# Antibody Recognition of a Bacterial FkbP-Type Isomerase

The target was the bacterial FkbP-type 22 kDa peptidyl-prolyl cis-trans isomerase.

Target sequence, possibly a single domain: MTTPTFDTIEAQASYGIGLQVGQQLSESGLEGLLPEALVAGIADALEGKHPAVPVDVVHRALREIHERADAVRRQRFQTMAAEGVKYLEEKRQKRRCK

Starting antibody Fv, with VH and VL each numbered sequentially: VH: QVQLQQSGPRLVRPSQTLSLTCAISGDSISKGMAEWSWIRQSPSRGLEWLGRTLYFVKWNNKYAVSVESRITVNPDTSRNQFTLQLNSVTPEDTALYYCAREEYDDDTGELLFYWGQGTLVTVSS VL: QSALTQPASVSGSPGQSITISCTGTSSDVGRYKYIHWYQQHPDKAPKVLLYEDSKRPSGVSSRFSGSKSGNTASLTISGLQAEDQADYHCQSTGTFSRSVFGGGTKLTVL

Co-folded model of the target and the binder:
């Protein structure tokens, strides 16, 4: 048995909170998040521990991963816009040939 | 370089809304993880952090408990500025108001601080 | 407001060292929060002196140092100079958290 069981109210509620956070993160567009690191950060914050990663390093990492998500979104928009322009030009040509 | 230029009224009557604007030049307000704050200063209370917004995935706001029922900090990306709205002001809101930006430099890891010039706002009948 | 407690005033003579304290709760000064220190001369905006308890920005003299023990942060100014006469503020903050300032300390150089 390698899968933990959650059989107390506290464990079940904690797992539910984790699902909610995970769903929000999956909708954020952030990629490459590591569950073990997320859990460690949550545990350290709940226990009031000193951060394992320097604050400036955390801020840089957050900005980088945010900017990567923005870049992917911009690329998808540019691709969709180009396809829309191509479609409209093709419709214009067909009308002229009728 | 980055500059923060404040504007807004200098006299506001009690019960009205205080609105101040901070315009940014030299960088984008939507740069991720930069903190955009409002701080005020009065002889009776010293420096008082009011709130901030920052862009990570979405705009994230945090406000001081003392004003959280009356305050809104709004980014305006199209004008590269952010605003303070403080509702239902009283003479106790008379203060010198500052906007500020904080962010870590990517190369050195140094925390960089930028402050506006300050706007003295008097709340009086 | 609940805040960080600083002495209202401190004084020292040129060449001396002085220390300004900033005391709060474990949630304001403790393990997962960090303290910034600001210097403010009359009619000017505050200027950051130290950040994250003890880190010194470029251009700030090494005469300024900071430390934190328990629920108290400390700013030490060594080799006191006339231009050090100013107000000093501490601020507690953290990533994504609320911030709070101390009441401020007026330093007089005798």
């Amino acid at each position: 048995m390698t899968t933990p069981t959650f059989d107390t109210i506290e464990a079940q509620a904690s797992y539910g909170i984790g699902l909610q956070v995970g769903q929000q993160l999956s909708e954020s567009g952030l990629e490459g998040l590591l569950p073990e690191a997320l859990v460690a950060g949550i545990a350290d914050a709940l226990e009031g521990k000193h951060p394992a990663v320097p604050v400036d390093v955390v801020h840089r990492a957050l900005r980088e991963i945010h900017e990567r998500a923005d870049a992917v979104r911009r690329q998808r928009f540019q691709t969709m816009a180009a396809e829309g322009v191509k479609y409209l030009e093709e419709k214009r040509q067909k009308r002229r040939c009728k | 370089q980055v500059q923060l230029q404040q504007s807004g009224p200098r006299l506001v009557r009690p019960s009205q809304t205080l609105s101040l604007t901070c315009a940014i030049s030299g960088d984008s307000i939507s740069k991720g993880m930069a903190e955009w704050s409002w701080i005020r200063q009065s002889p009776s209370r010293g420096l008082e952090w009011l709130g901030r917004t920052l862009y990570f995935v979405k705009w994230n706001n945090k406000y001081a408990v003392s004003v959280e029922s009356r305050i809104t900090v709004n980014p305006d990306t199209s004008r590269n500025q952010f605003t303070l709205q403080l509702n239902s002001v009283t003479p106790e809101d008379t203060a010198l108001y500052y906007c500020a930006r904080e962010e870590y430099d990517d190369d050195t890891g140094e925390l960089l601080f930028y402050w506006g010039q300050g706007t003295l706002v008097t709340v009086s009948s | 407001q609940s805040a960080l407690t600083q002495p209202a005033s401190v004084s020292g003579s040129p060449g001396q060292s002085i220390t300004i304290s900033c005391t709060g709760t474990s949630s304001d000064v403790g393990r997962y929060k960090y303290i910034h220190w600001y210097q403010q001369h009359p009619d000017k905006a505050p200027k950051v002196l130290l950040y994250e308890d003890s880190k010194r920005p470029s251009g700030v003299s090494s005469r300024f140092s900071g430390s934190k023990s328990g629920n108290t942060a400390s700013l030490t100014i060594s080799g006191l100079q006339a231009e050090d006469q100013a107000d000093y503020h501490c601020q507690s903050t953290g990533t994504f958290s609320r911030s709070v300032f101390g009441g401020g300390t007026k330093l007089t150089v005798l």

All structures and binding effects described here were computed from models of the interface, and none was measured.

## 1. VL Thr95→Glu

VL Thr95, in CDR-L3, lay against target His59 and formed a hydrogen bond with it. When introduced into the starting design, glutamate had no appreciable effect on predicted binding. It reproduced both interactions, so its extra length and charge apparently added little. The starting design remained the incumbent, the best design so far and the parent of the next mutant.

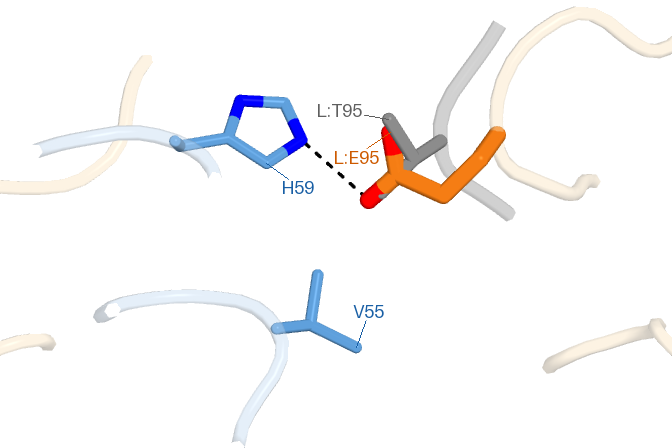
VL Thr95→Glu beside target Val55 and His59, with the old side chain gray, the new one orange and target residues blue. Here and below, any dashes link polar atoms that lie close in one sampled model; a bond that most other predictions lack is treated as absent in the text.

## 2. VH Tyr104→Phe + VH Asp105→Arg

In CDR-H3, VH Tyr104 rested on target Val55, Asp56 and His59 and made a backbone hydrogen bond to Arg63, while VH Asp105 only grazed target Arg60. Predicted binding showed a large loss relative to the incumbent. The mutant could not be placed reliably on the target, and the effects of the missing hydroxyl and the reversed charge could not be separated.

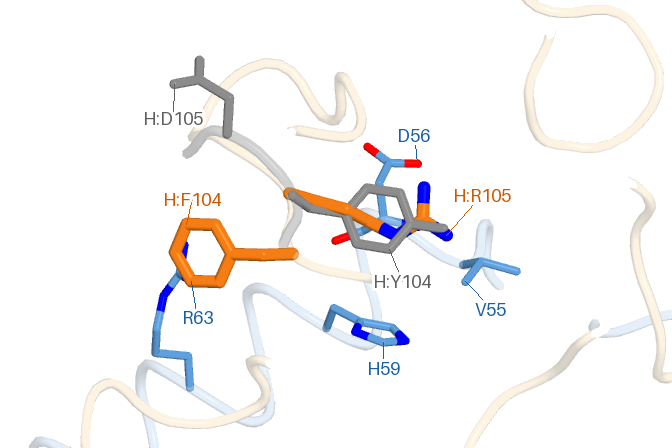
VH Tyr104→Phe + VH Asp105→Arg, laid onto the incumbent's pose, with target Val55, Asp56, His59 and Arg63.

## 3. VH Asp106→Tyr + VL Glu52→Lys

VH Asp106, in CDR-H3, formed a salt bridge with target Arg63 and a backbone hydrogen bond to Arg60. VL Glu52, in CDR-L2, touched target Val55. In the predictions, the pair appeared to compromise binding severely. No trustworthy binding geometry emerged. Removing an acid beside the target's arginines was a plausible cause, although the VL charge reversal may have contributed.

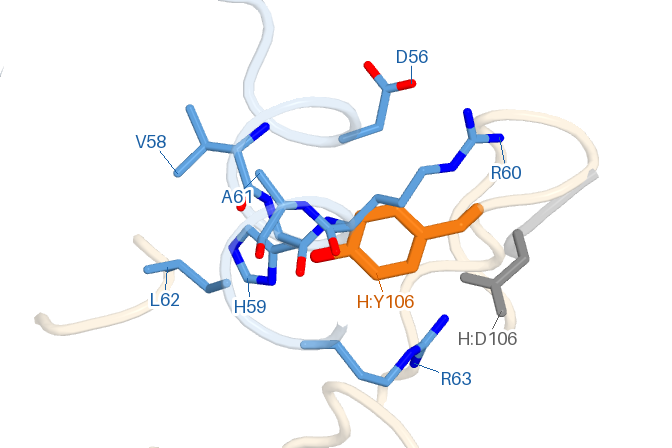
VH Asp106→Tyr, laid onto the incumbent's pose, with target Asp56, His59, Arg60 and Arg63 among its neighbors.

## 4. VH Asp106→Arg

The same aspartate, the partner of target Arg60 and Arg63, was replaced alone. The modeled complex suggested looser binding than the incumbent's. The new arginine reached target Glu67 to form a salt bridge, but also brought positive charge close to Arg63. Elsewhere, VH Val57 lost its backbone hydrogen bond to target His66, and VH Tyr104 lost contact with target Val55. The new ion pair probably could not offset the repulsion and lost contacts.

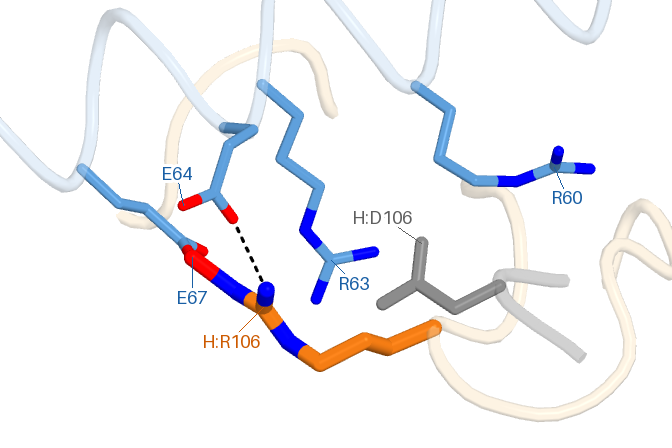
VH Asp106→Arg with target Arg60, Arg63, Glu64 and Glu67.

## 5. VH Phe56→Val + VH Asp107→Gly

VH Phe56, in CDR-H2, nestled against target Leu30, Leu62 and His66, whereas VH Asp107, in CDR-H3, had no lasting target contact. Introduced together, the mutations greatly impaired predicted binding and left the complex poorly defined. Valine may have been too small to cover this largely hydrophobic patch, and glycine may have made CDR-H3 more flexible.

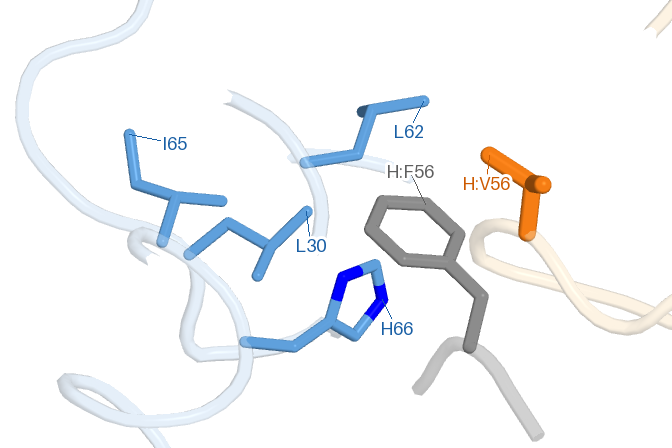
VH Phe56→Val with target Leu30, Leu62, Ile65 and His66.

## 6. VH Phe56→Tyr + VH Asp107→Arg

This mutant added a hydroxyl to the ring facing target Leu30, Leu62 and His66, and reversed the charge of the noncontacting aspartate. The result was a loss of predicted binding, again without a dependable structure. Burying a hydroxyl among leucines could be costly, as could adding positive charge to a loop facing arginines, but neither mutation was tested alone.

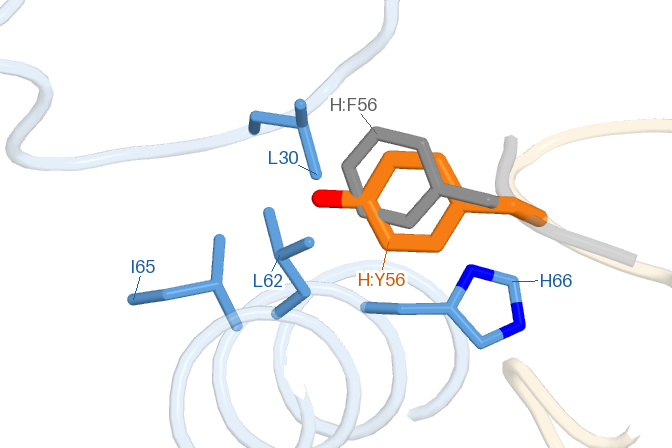
VH Phe56→Tyr with target Leu30, Leu62, Ile65 and His66.

## 7. VH Tyr55→Asp

VH Tyr55, in CDR-H2, lay against target His66. By computation, aspartate appeared to weaken binding drastically. Its contacts could not be assigned with confidence, but a short, charged side chain would presumably be a poor substitute for a broad ring against the histidine.

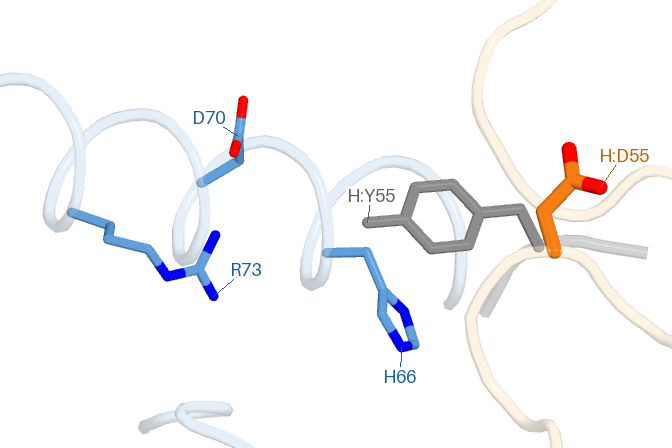
VH Tyr55→Asp with target His66, Asp70 and Arg73.

## 8. VH Tyr55→Asn + VH Tyr104→Lys

These mutations removed the ring on target His66 and the ring on target Val55, Asp56 and His59. Modeling suggested looser binding than the incumbent's and gave no settled orientation for the antibody. Loss of aromatic packing was a reasonable explanation, though each site's share was unknown.

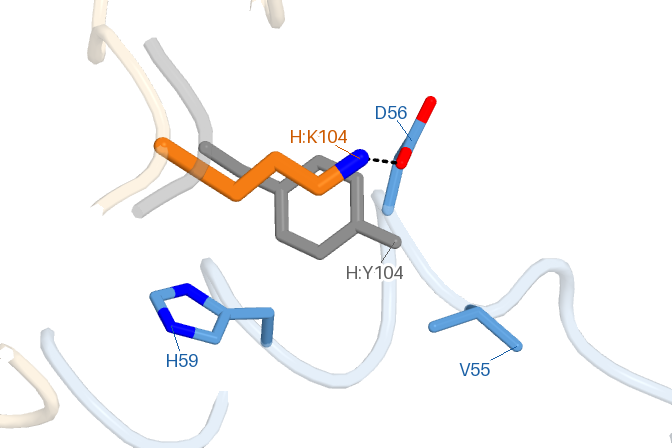
VH Tyr104→Lys with target Val55, Asp56 and His59.

## 9. VH Tyr104→His

Here a smaller ring replaced the tyrosine covering target Val55, Asp56 and His59. The mutation left predicted binding essentially unchanged and was not carried forward. Histidine kept that packing and the backbone hydrogen bond to target Arg63, and added a hydrogen bond to His59. VL Tyr32 also met target Ala45. Another polar aromatic ring thus seemed sufficient, although the extra contacts brought no net benefit.

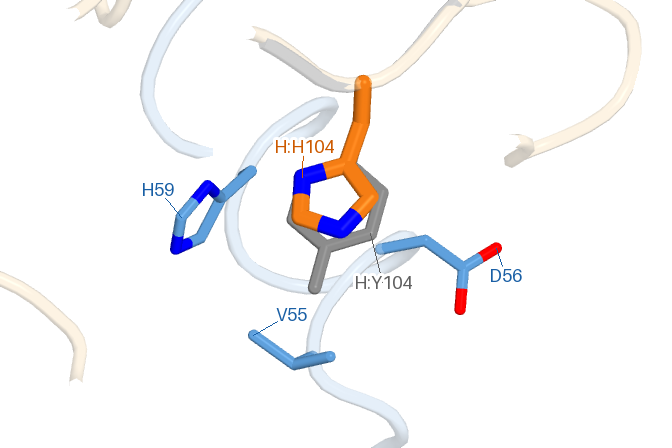
VH Tyr104→His with target Val55, Asp56 and His59.

## 10. VH Lys31→Ser + VH Met33→Gly

In CDR-H1, VH Lys31 touched target Arg63 despite their like charges, and VH Met33 stretched across target His59, Leu62 and Arg63. Predicted binding fell far below the incumbent's, and the mutant's placement was uncertain. Any relief of repulsion was apparently outweighed, perhaps by the loss of methionine's packing.

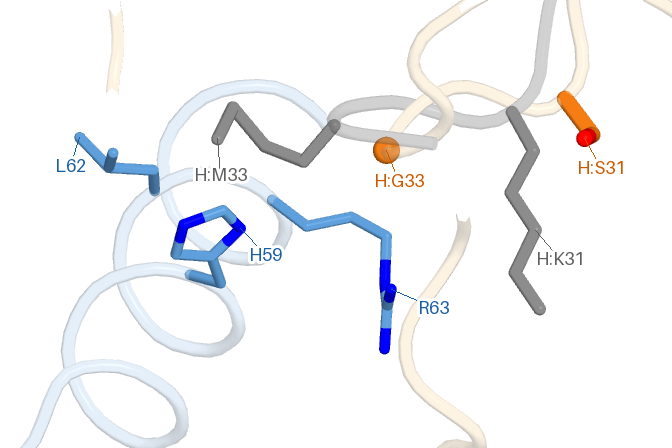
VH Lys31→Ser + VH Met33→Gly with target His59, Leu62 and Arg63.

## 11. VH Met33→Ser

The methionine spanning target His59, Leu62 and Arg63 was next changed alone. According to the predictions, serine compromised binding severely. No reliable complex was obtained, but this mutant and the glycine-containing one both fit a need for a long nonpolar side chain against the target helix.

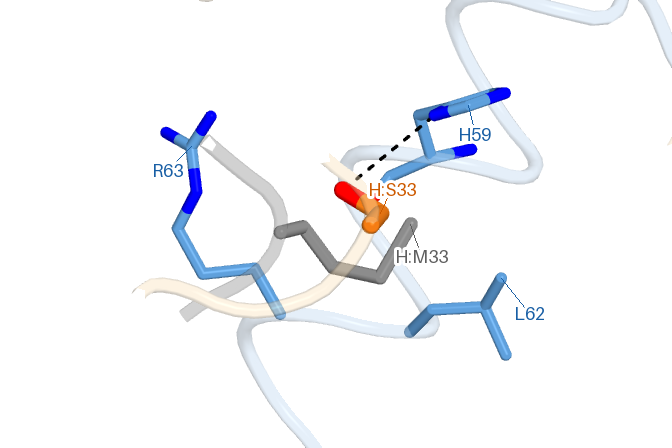
VH Met33→Ser with target His59, Leu62 and Arg63.

## 12. VH Glu103→Asp

VH Glu103, in CDR-H3, formed a salt bridge with target Arg63. The modeled complex suggested that aspartate tightened binding, and this mutant became the incumbent. The same salt bridge was present afterward, so the contacts did not explain the gain. A shorter acid may give up less conformational freedom on pairing.

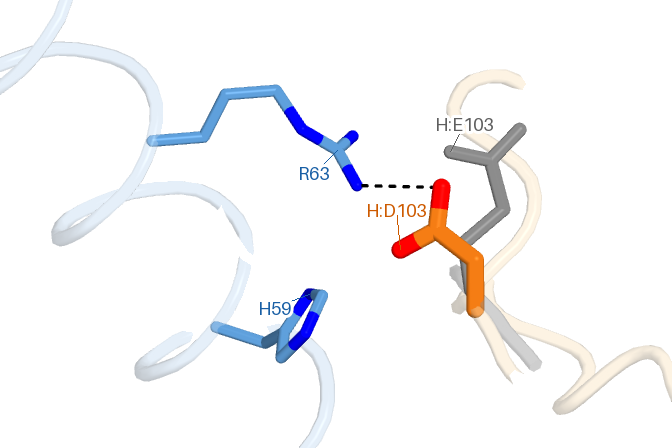
VH Glu103→Asp with target His59 and Arg63.

## 13. VL Gly30→Arg

VL Gly30, in CDR-L1, made no persistent contact with the target. Introducing arginine improved predicted binding, and the mutation joined VH Asp103 in the incumbent. The arginine only brushed target Gly48 and His50, but its neighbors engaged that loop. VL Tyr32 gained a hydrogen bond between its backbone and that of target Gly48, VL Lys33 gained a backbone hydrogen bond to target His50, and VL Tyr34 settled against the same histidine. The benefit was probably indirect, with replacement of a flexible glycine favoring a complementary loop shape.

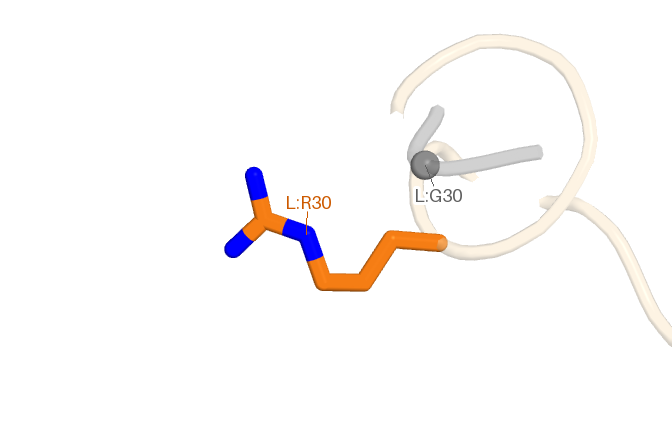
VL Gly30→Arg, with no target residue close enough to be drawn.

## 14. VH Tyr104→Lys

In the incumbent, VH Tyr104 still covered target Val55, Asp56 and His59. With lysine alone substituted, the result was a loss of predicted binding. Lysine retained target Asp56 and His59 but lost Val55. Some contacts formed elsewhere, yet VL Arg31, Tyr32 and Lys33 lost their hydrogen bonds to target Leu46, Gly48 and His50, respectively. A ring here may help seat both variable domains in a way that a flexible chain cannot.

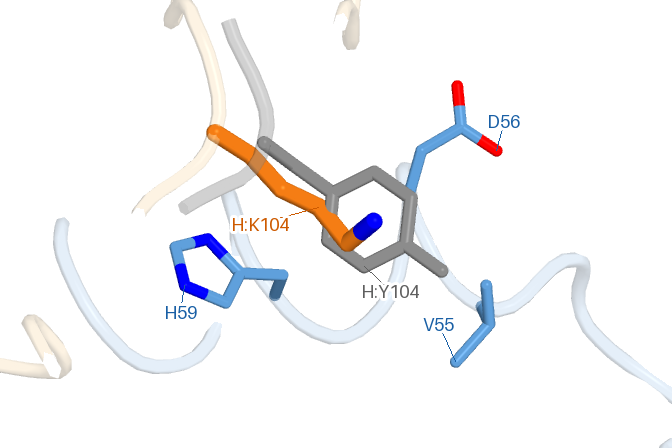
VH Tyr104→Lys with target Val55, Asp56 and His59.

## 15. VL Gly94→Ser + VL Thr95→Phe

In CDR-L3, VL Gly94 had no stable target contact, while VL Thr95 touched and hydrogen-bonded to target His59. In the predictions, the pair appeared to boost binding, and both mutations entered the incumbent. Phenylalanine gave up the hydrogen bond but spread across target Val55, Val58 and His59, whereas serine found no regular partner. VH Met33 gained a backbone hydrogen bond to target His59, VH Tyr55 hydrogen-bonded to target Asp70, and VL Tyr32 met target Ala45. Covering the valines, which glutamate had not done, was a likely benefit, although a contribution from serine could not be excluded.

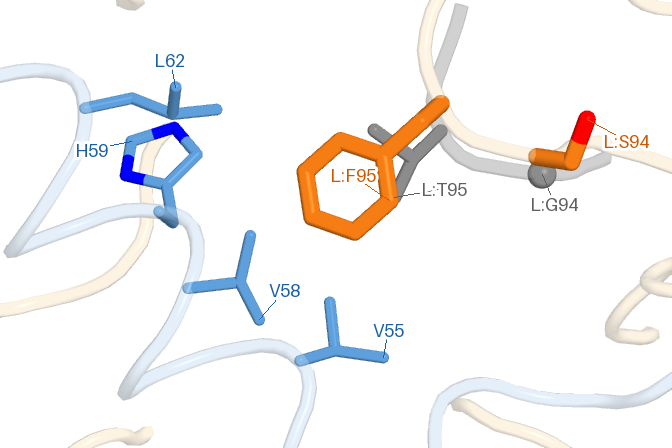
VL Gly94→Ser + VL Thr95→Phe with target Val55, Val58, His59 and Leu62.

## 16. VH Asp103→Ile

VH Asp103 was paired with target Arg63. The modeled complex suggested that isoleucine loosened binding relative to the incumbent. It touched the arginine but could form no salt bridge, and the hydrogen bonds from VH Met33 and VH Tyr55 disappeared. VH Tyr104 gained a backbone hydrogen bond to target Arg63, and the charge of VH Lys31 no longer lay near that arginine, but these changes apparently did not make up for the missing carboxylate.

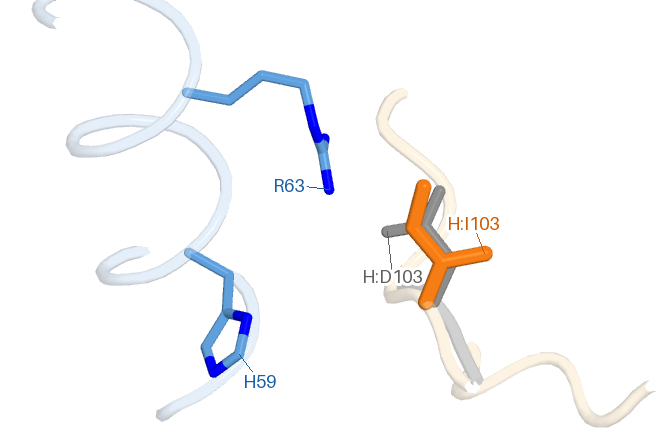
VH Asp103→Ile with target His59 and Arg63.

## 17. VL Arg31→Thr

VL Arg31, in CDR-L1, hydrogen-bonded to the backbone of target Leu46 and leaned on Gly48. When introduced into the incumbent, threonine impaired predicted binding. It kept only the Gly48 contact, probably being too short to reach Leu46. Also lost were the hydrogen bonds from VL Lys33 to target His50 and from VH Tyr55 to target Asp70, along with the packing of VH Asp106 against target Arg60.

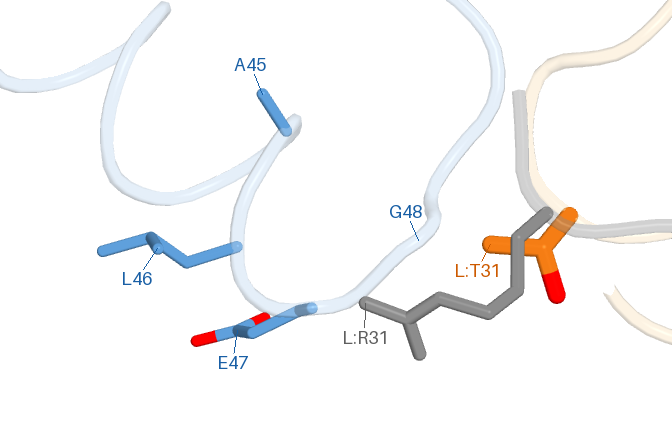
VL Arg31→Thr with target Ala45, Leu46, Glu47 and Gly48.

## 18. VH Tyr55→His

VH Tyr55 now both rested on target His66 and hydrogen-bonded to Asp70. Predicted binding of the histidine mutant was about level with that of the incumbent, which was retained. Histidine preserved the packing without the hydrogen bond. Taken with the aspartate and asparagine mutants, this suggested that the ring mattered more than the hydroxyl.

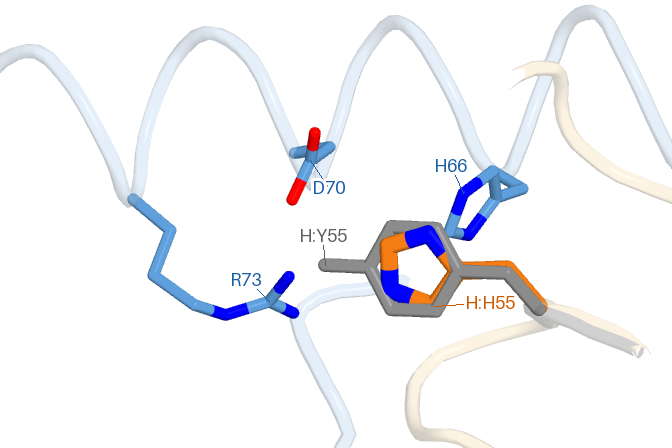
VH Tyr55→His with target His66, Asp70 and Arg73.

## The final design and the target's preferences

The best design carried VH Glu103→Asp + VL Gly30→Arg + VL Gly94→Ser + VL Thr95→Phe. Its predicted binding was far better than the starting design's, and its interface was modeled with confidence.

Final sequences: VH: QVQLQQSGPRLVRPSQTLSLTCAISGDSISKGMAEWSWIRQSPSRGLEWLGRTLYFVKWNNKYAVSVESRITVNPDTSRNQFTLQLNSVTPEDTALYYCAREDYDDDTGELLFYWGQGTLVTVSS VL: QSALTQPASVSGSPGQSITISCTGTSSDVRRYKYIHWYQQHPDKAPKVLLYEDSKRPSGVSSRFSGSKSGNTASLTISGLQAEDQADYHCQSTSFFSRSVFGGGTKLTVL

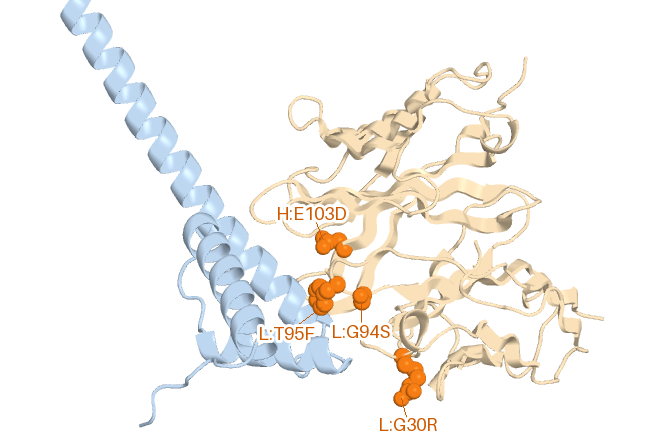
The whole final complex, with the target pale blue, the binder pale orange and side chains that differ from the start as orange spheres.

The predictions favored acids around target Arg63, specifically aspartate at VH 103 and VH 106. Along the same helix they favored broad packing: methionine at VH 33, and tyrosine or histidine at VH 55 and VH 104. Phenylalanine appeared to suit VH 56, against target Leu30 and Leu62, and VL 95, against target Val55 and Val58, although the evidence for each came from double mutants. Along the target segment from Leu46 to His50, the models favored hydrogen bonds involving the backbone, made directly by arginine at VL 31 and probably supported by arginine at VL 30.

The predictions argued against replacing the acids that face target Arg63 with basic or nonpolar residues, shortening VH Met33 or VL Arg31, and exchanging the rings at VH 55 or VH 104 for charged, nonaromatic side chains. An extra hydrogen bond or salt bridge was not enough in itself, and the favored designs kept the target helix covered and its Arg63 paired with negative charge.